# Design review: a minibinder against a GNAT acetyltransferase

The binder covered an arginine-rich surface of helices, strands and loops on a GNAT family acetyltransferase from Gloeobacter kilaueensis. All structures and binding effects described here were computed, and none was measured in a laboratory.

Target sequence: MVFLYEVRECLPEGFEALLTDSLNDGYQFLQRLKDEWFSGANCFARPGECLRAACEEDRLIGIGGINIDPYLNDPTRGRIRHLYVHSNFRRKSVASLILRTLEKDAVCHFHTLTLRTNNPEADLFYLKLGFLRVQGHSFVTHQKVLGSLDPRVS

Starting binder, 92 residues: NLFKEIENLIDDVEDTLSPAARKLKELPGGKSSEEFKKERDRLFKKLEKLLKKYSKLDENDPRLKEIKKELEEIKKEMDKLKAKIEKALKAQ

Computed backbone of the complex, before any changes:
Amino acid sequence: MVFLYEVRECLPEGFEALLTDSLNDGYQFLQRLKDEWFSGANCFARPGECLRAACEEDRLIGIGGINIDPYLNDPTRGRIRHLYVHSNFRRKSVASLILRTLEKDAVCHFHTLTLRTNNPEADLFYLKLGFLRVQGHSFVTHQKVLGSLDPRVS
Amino acid sequence: NLFKEIENLIDDVEDTLSPAARKLKELPGGKSSEEFKKERDRLFKKLEKLLKKYSKLDENDPRLKEIKKELEEIKKEMDKLKAKIEKALKAQ
């Protein structure tokens, strides 16, 4: 059974093993997450930002977060950051569980979630989760409007 | 492979951009803040054009080496901008 929780004070126990797995897979972003967490440059602490960990049997198997989108001067846009699932735990819907939880966290703070990916498998993953492809934007490949519009506007 | 190296560089640029953009908002309005914003906009435009070129290339395209070089230069310039903003904030 996969258990999710918000990372608040410290990076999760087992983060080093997840980091090592990601480096073996050729990804550098969990190293940057670690460096920025310990330096204080990004602890996901601004309004609406969050970082979620996924565990199975006390083992950290995935992580993902939302930062305010750094390319836009609009605090109502959140950017999916650092979504990673341990290579041995893929195809178990762990990534979708993390993303759905992040969306629930985000709905009170952000109107739109954004991301950029050049990975065809990630493209299909986000489409299945209700993201739309964005054309003509160099920094964003997919976005999703969260929740229903204000009833007074619809 | 070179495609993955470029994706890692794009992530590096984005990670540099986020703290710099947030710190720029903390500066009071004035000539210094306006000059930093102009430089950020210039770097944004360069990055935007570069990512457009990159998005059209296959993973074996020889032009990817030039994309990587241009990204490295943008990152260097972003690092310099970030350092200037941080210095300005400390001077207050």

Binder helix 1 set acidic side chains against target R32, R79, R81 and R116 and passed target P70 and Y71. Helix 2 lay against target Y71, S138 and F139. Each trial mutated the incumbent, the best design up to that point.

## Trial 1: S18D/M78A

Binder S18, in helix 1, rested against target P70, while M78 in helix 3 had no consistent target contact. Judged against the incumbent, S18D/M78A conferred diminished predicted binding and was dropped. The binder could not be placed reliably, and the trial did not separate the two mutations.

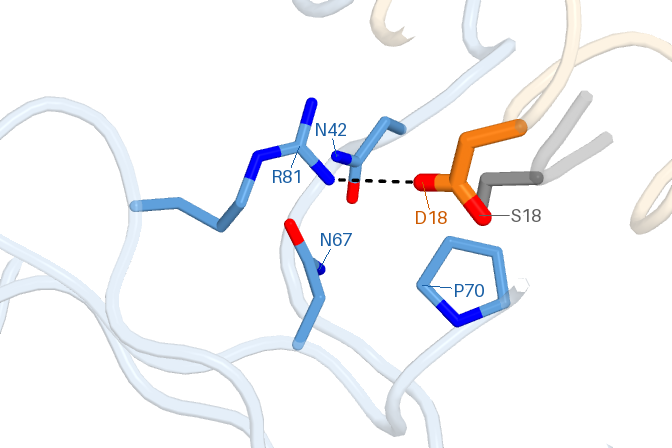
S18D is shown with the old side chain in gray, the new one in orange, and target N42, N67, P70 and R81 in blue. Each close-up shows one of several predicted models, with close polar atoms joined by dashes; the text counts only contacts that most of the models share.

## Trial 2: P19I/K75E

Neither binder P19 in helix 1 nor K75 in helix 3 steadily touched the target. After P19I/K75E, the binder was predicted to hold on far more tightly, and both mutations were carried forward. I19 packed against target E36 and A41, binder E14 gained a hydrogen bond to target Y71, and E75 stayed off the interface. Replacing proline may have regularized the helix while adding nonpolar contact, though neither mutation was tested alone.

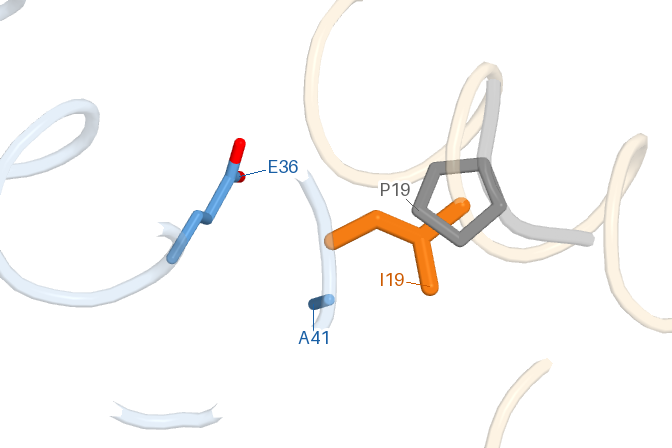
P19I is shown beside target E36 and A41.

## Trial 3: L17M

Binder L17, in helix 1, packed against target Y71. Checked in silico, L17M looked like a downgrade and was discarded. Methionine only grazed the ring, the binder shifted, and its E14 lost the hydrogen bond to target Y71. Leucine's shape probably seated the helix better.

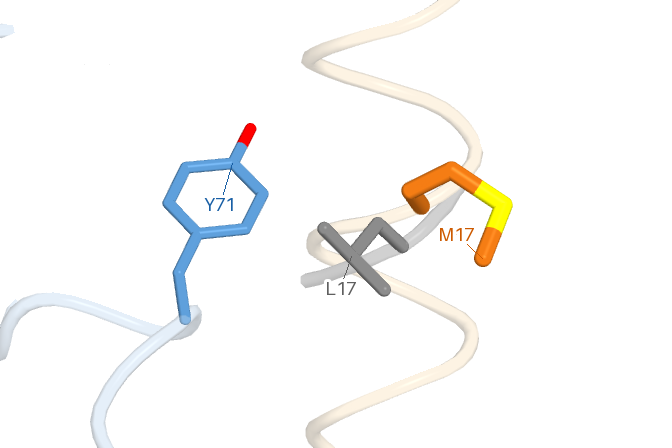
L17M is shown beside target Y71.

## Trial 4: K4L/A21K

In binder helix 1, K4 hydrogen-bonded to the target's D25 backbone and lay against its G26 and Y27, while A21 brushed target P70. The binding outlook for K4L/A21K was computed as neutral, so the incumbent stayed. L4 kept the packing but lost the hydrogen bond, and K21 bonded to the backbone of target P70 and L72. Loss and gain may have cancelled.

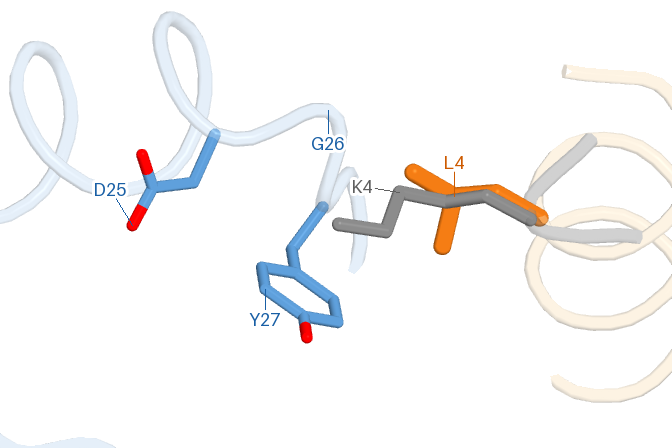
K4L is shown with target D25, G26 and Y27.

## Trial 5: E14F

Binder E14, in helix 1, formed salt bridges with target R79 and R81 and a hydrogen bond with Y71. In modelled binding, the E14F variant was severely impaired, and it was rejected. No dependable pose emerged. A bulky, uncharged ring presumably could not replace a carboxylate among these arginines.

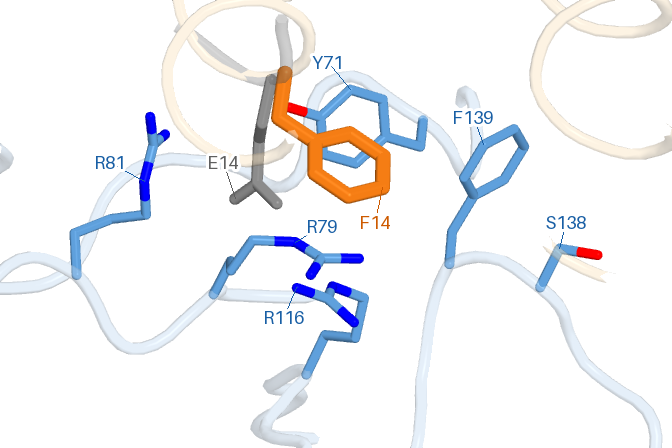
E14F is shown with target Y71, R79, R81, R116, S138 and F139.

## Trial 6: S18D

Binder S18 still rested against target P70. For S18D alone, predicted affinity rose, and the variant became the incumbent. Aspartate kept that contact and added salt bridges to target R46 and R81, the likely source of the gain. This suggested that M78A had caused the loss in trial 1, although the binder had since acquired P19I/K75E as well.

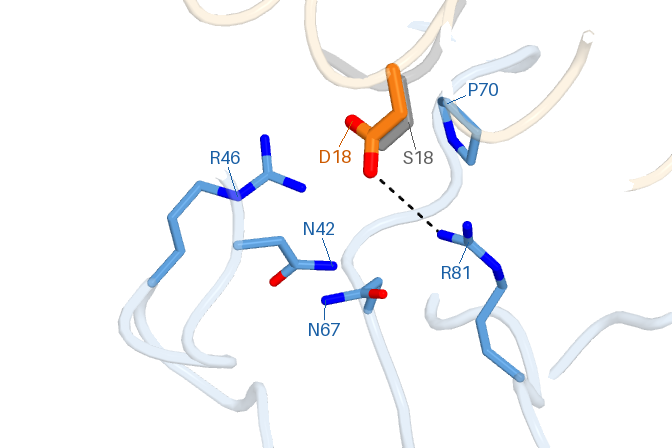
S18D is shown with target N42, R46, N67, P70 and R81.

## Trial 7: K25D

Binder K25, in helix 1, had initially hydrogen-bonded to target N73 but had no regular partner in the incumbent. K25D conferred greatly diminished predicted binding and was dropped. Aspartate found no partner either, and among other rearrangements target Y71 lost its hydrogen bond to binder E14 and its packing with F44. The contacts did not explain how position 25 exerted this effect.

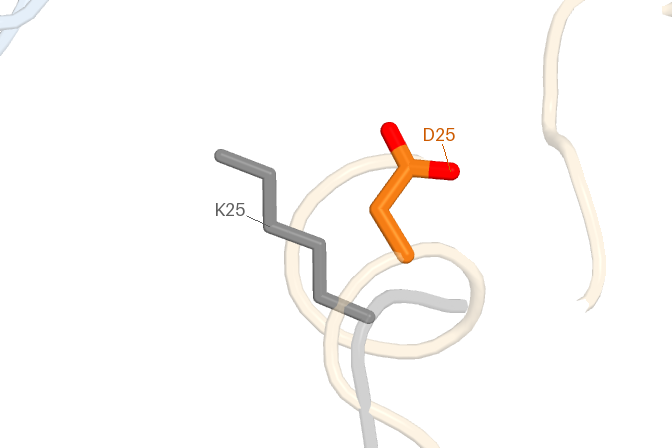
K25D is shown with no target residue near enough to draw.

## Trial 8: K4I/R22Q

Binder K4 touched target D25, G26 and Y27. Farther along helix 1, R22 formed a salt bridge with target E49, hydrogen-bonded to N42 and lay against the like-charged R46. After K4I/R22Q, the binder was expected to hold on far more loosely, and the incumbent stayed. The pose was uncertain. Lost polar contacts at either position could have been responsible.

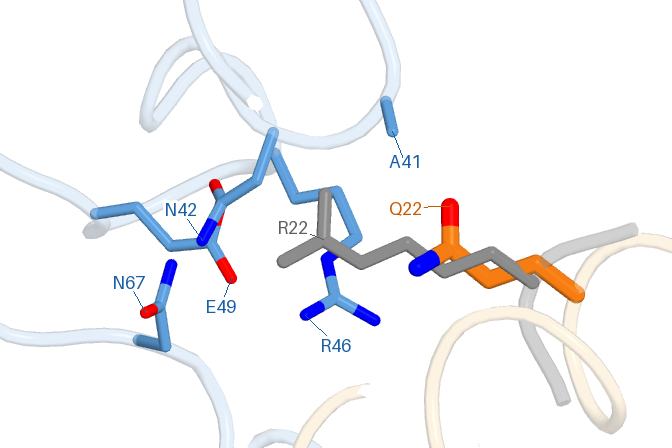
R22Q is shown with target A41, N42, R46, E49 and N67.

## Trial 9: R22E

R22E reversed the binder's charge next to target N42, R46 and E49. In silico it looked like a major downgrade, and it was discarded. No trustworthy pose was available, but repulsion from target E49 plausibly outweighed any attraction to target R46.

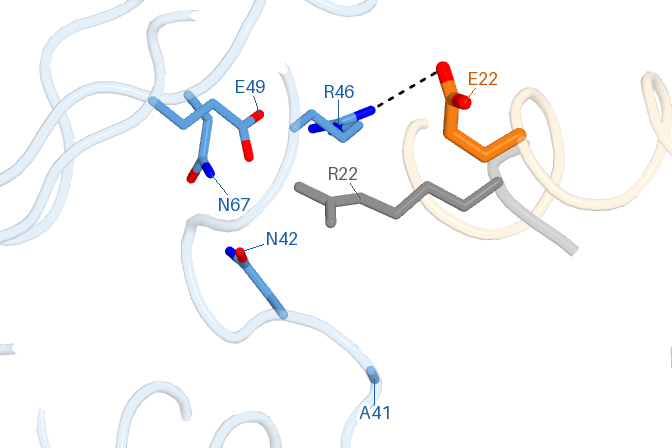
R22E is shown among target A41, N42, R46, E49 and N67.

## Trial 10: D12E/R22I

Binder D12, in helix 1, met target R32 through packing and a backbone hydrogen bond, while binder R22 engaged target N42, R46 and E49. The predicted binding outlook for D12E/R22I was strongly negative, and neither mutation was kept. The binder's placement was unresolved. Losing arginine again seemed the likely cause, though D12E could have contributed.

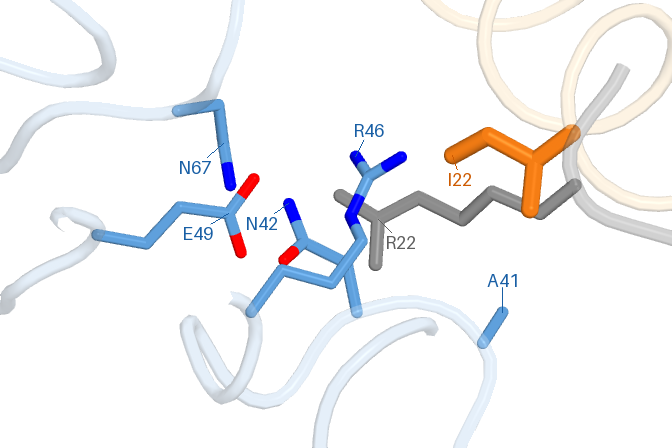
R22I is shown near target A41, N42, R46, E49 and N67.

## Trial 11: I19L/L51A

Binder I19 sat against target E36 and A41, and L51 in helix 2 against target S138 and F139. The I19L/L51A variant was badly impaired in computed binding and was set aside. It yielded no reliable pose. Alanine may have been too short to cover target F139, leucine may have fitted position 19 poorly, or both.

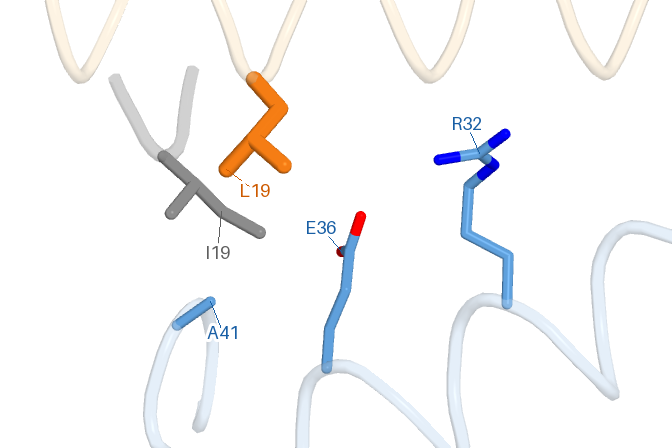
I19L is shown with target R32, E36 and A41.

## Trial 12: A21V

Binder A21 had no persistent target contact in this incumbent. For the A21V variant, predicted affinity rose, and the mutation was carried forward. Valine lightly touched target P70, and binder E7 gained a hydrogen bond to target N118, while some packing elsewhere lapsed. Extra nonpolar bulk near the proline may have helped, but so faint a contact explained little.

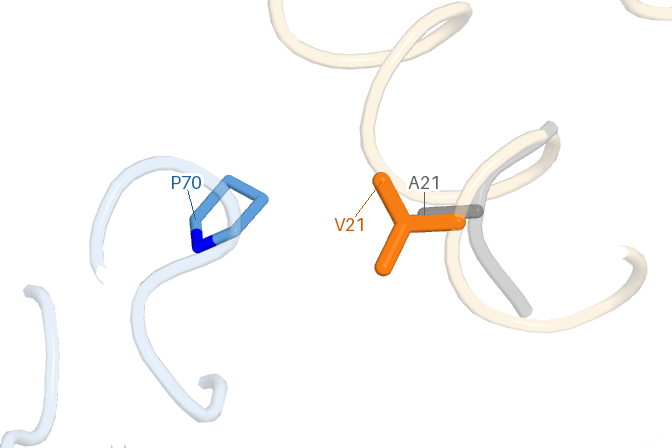
A21V is shown beside target P70.

## Trial 13: L17V

Binder L17 still leaned on target Y71. Judged against the incumbent, L17V conferred weaker modelled binding and was rejected. Valine lost steady contact with the target, and new salt bridges from binder D11 to target R32 and R116 apparently did not compensate. Together with L17M, this suggested that both the reach and the shape of leucine mattered.

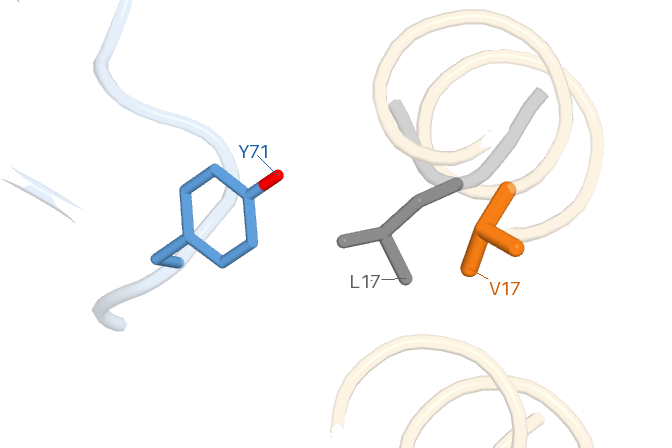
L17V is shown beside target Y71.

## Trial 14: L17V/E48D

Binder L17 touched target Y71, while E48 in helix 2 lay against target S138 and F139, with a backbone hydrogen bond to S138. After L17V/E48D, the binder was predicted to hold on far more loosely than the incumbent, which was retained. Neither new residue kept a stable contact, and the pose moved. The loss exceeded that of L17V alone, suggesting a further cost from shortening residue 48.

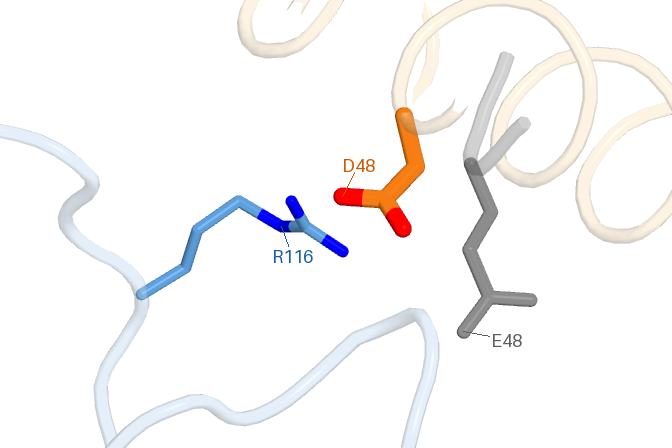
E48D is shown near target R116, with the old binder superimposed on the new pose.

## Trial 15: I19M

Binder I19 packed against target E36 and A41. Checked computationally, I19M looked like a steep downgrade and was dropped. Methionine touched the same residues, and binder K4 lost its packing with target Y27. These small changes did not account for so large a loss.

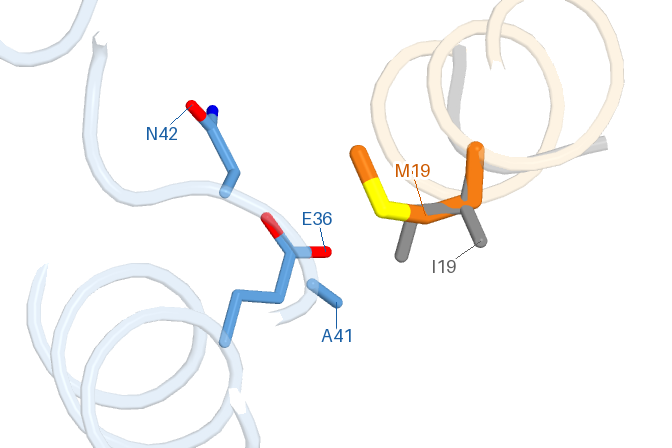
I19M is shown with target E36, A41 and N42.

## Trial 16: R22K/L51E

Binder R22 engaged target N42, R46 and E49, and binder L51 covered target S138 and F139. The computed outlook for R22K/L51E was strongly negative, so the incumbent stayed. K22 kept the salt bridge to target E49 but lost N42, and binder D18 lost its bridge to target R81. E51 gained a bridge to target R116 but put a charge against F139. Either mutation could have been costly.

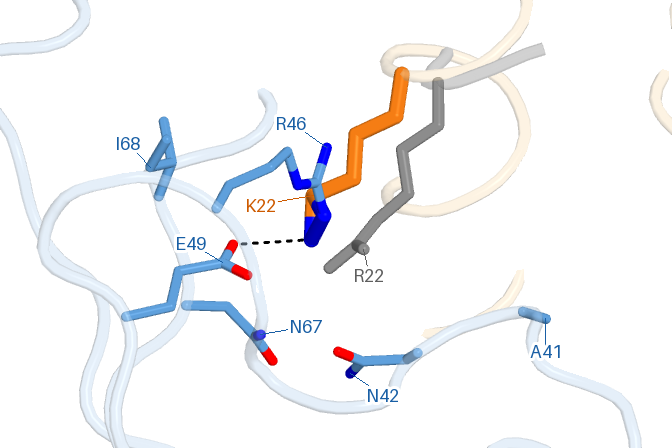
R22K is shown with target A41, N42, R46, E49, N67 and I68.

## Trial 17: E7Q/D15E

In binder helix 1, E7 paired with target R116 and hydrogen-bonded to N118, while D15 bridged target R32 and R81 close to the acidic E36. Predicted binding of the E7Q/D15E variant was heavily impaired, and it was discarded. The complex could not be modelled with confidence. Neutralizing residue 7 or lengthening residue 15 may have disrupted the arginine pairings.

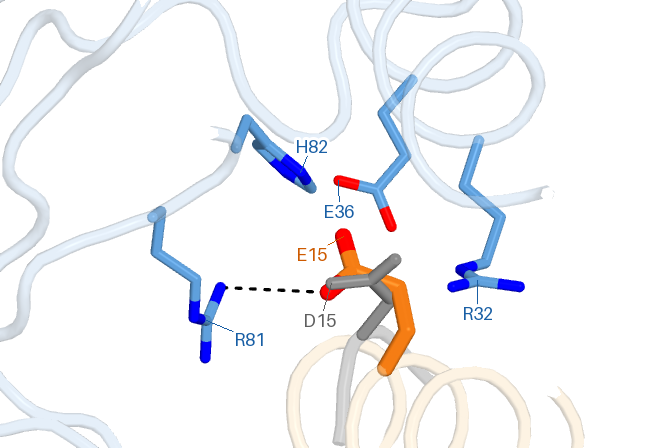
D15E is shown with target R32, E36, R81 and H82.

## Trial 18: D12A/K23Y

Binder D12 made a salt bridge and a backbone hydrogen bond with target R32, while K23, also in helix 1, had no lasting contact. For D12A/K23Y, predicted affinity rose, and both mutations were kept. A12 simply packed against target R32, and Y23 skimmed target A41. The salt bridge thus appeared dispensable, perhaps because binder D15 already paired with that arginine. Alanine's preference for helices or the new ring could have supplied the gain.

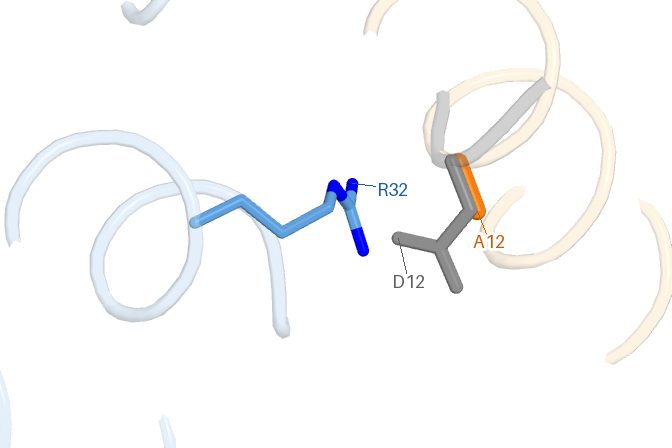
D12A is shown beside target R32.

## The resulting design

The best design came from trial 18 and carried D12A/S18D/P19I/A21V/K23Y/K75E. It was predicted to bind far better than the starting binder, with a confidently modelled interface.

Final sequence: NLFKEIENLIDAVEDTLDIAVRYLKELPGGKSSEEFKKERDRLFKKLEKLLKKYSKLDENDPRLKEIKKELEEIEKEMDKLKAKIEKALKAQ

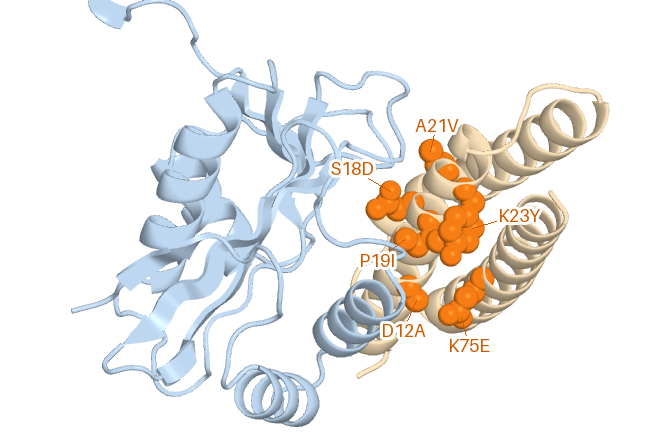
The whole final complex is shown with the target in pale blue, the binder in pale orange and the mutated side chains as orange spheres.

## What this target wants from a binder

The predictions favored an acidic face on helix 1 matched to the target's arginines: binder E7 with target R116, E14 with R79 and R81, D15 with R32 and R81, and D18 with R46 and R81. Acid was not favored everywhere. Binder position 12 accepted alanine, and position 22 did best as arginine, which reached both target E49 and N42.

The preferred nonpolar residues on the binder were leucine at 17 against target Y71, isoleucine at 19 against target E36 and A41, and valine at 21 near target P70. On helix 2, binder F44, L47, E48 and L51 covered the target's S138 and F139 loop.

The predictions argued against an aromatic ring at binder position 14, acids at 22 or 25, and even conservative replacements of L17 or I19. Variants that altered binder E7 and D15, shortened E48, or made L51 small or charged also fared poorly, though those mutations were seen only in pairs.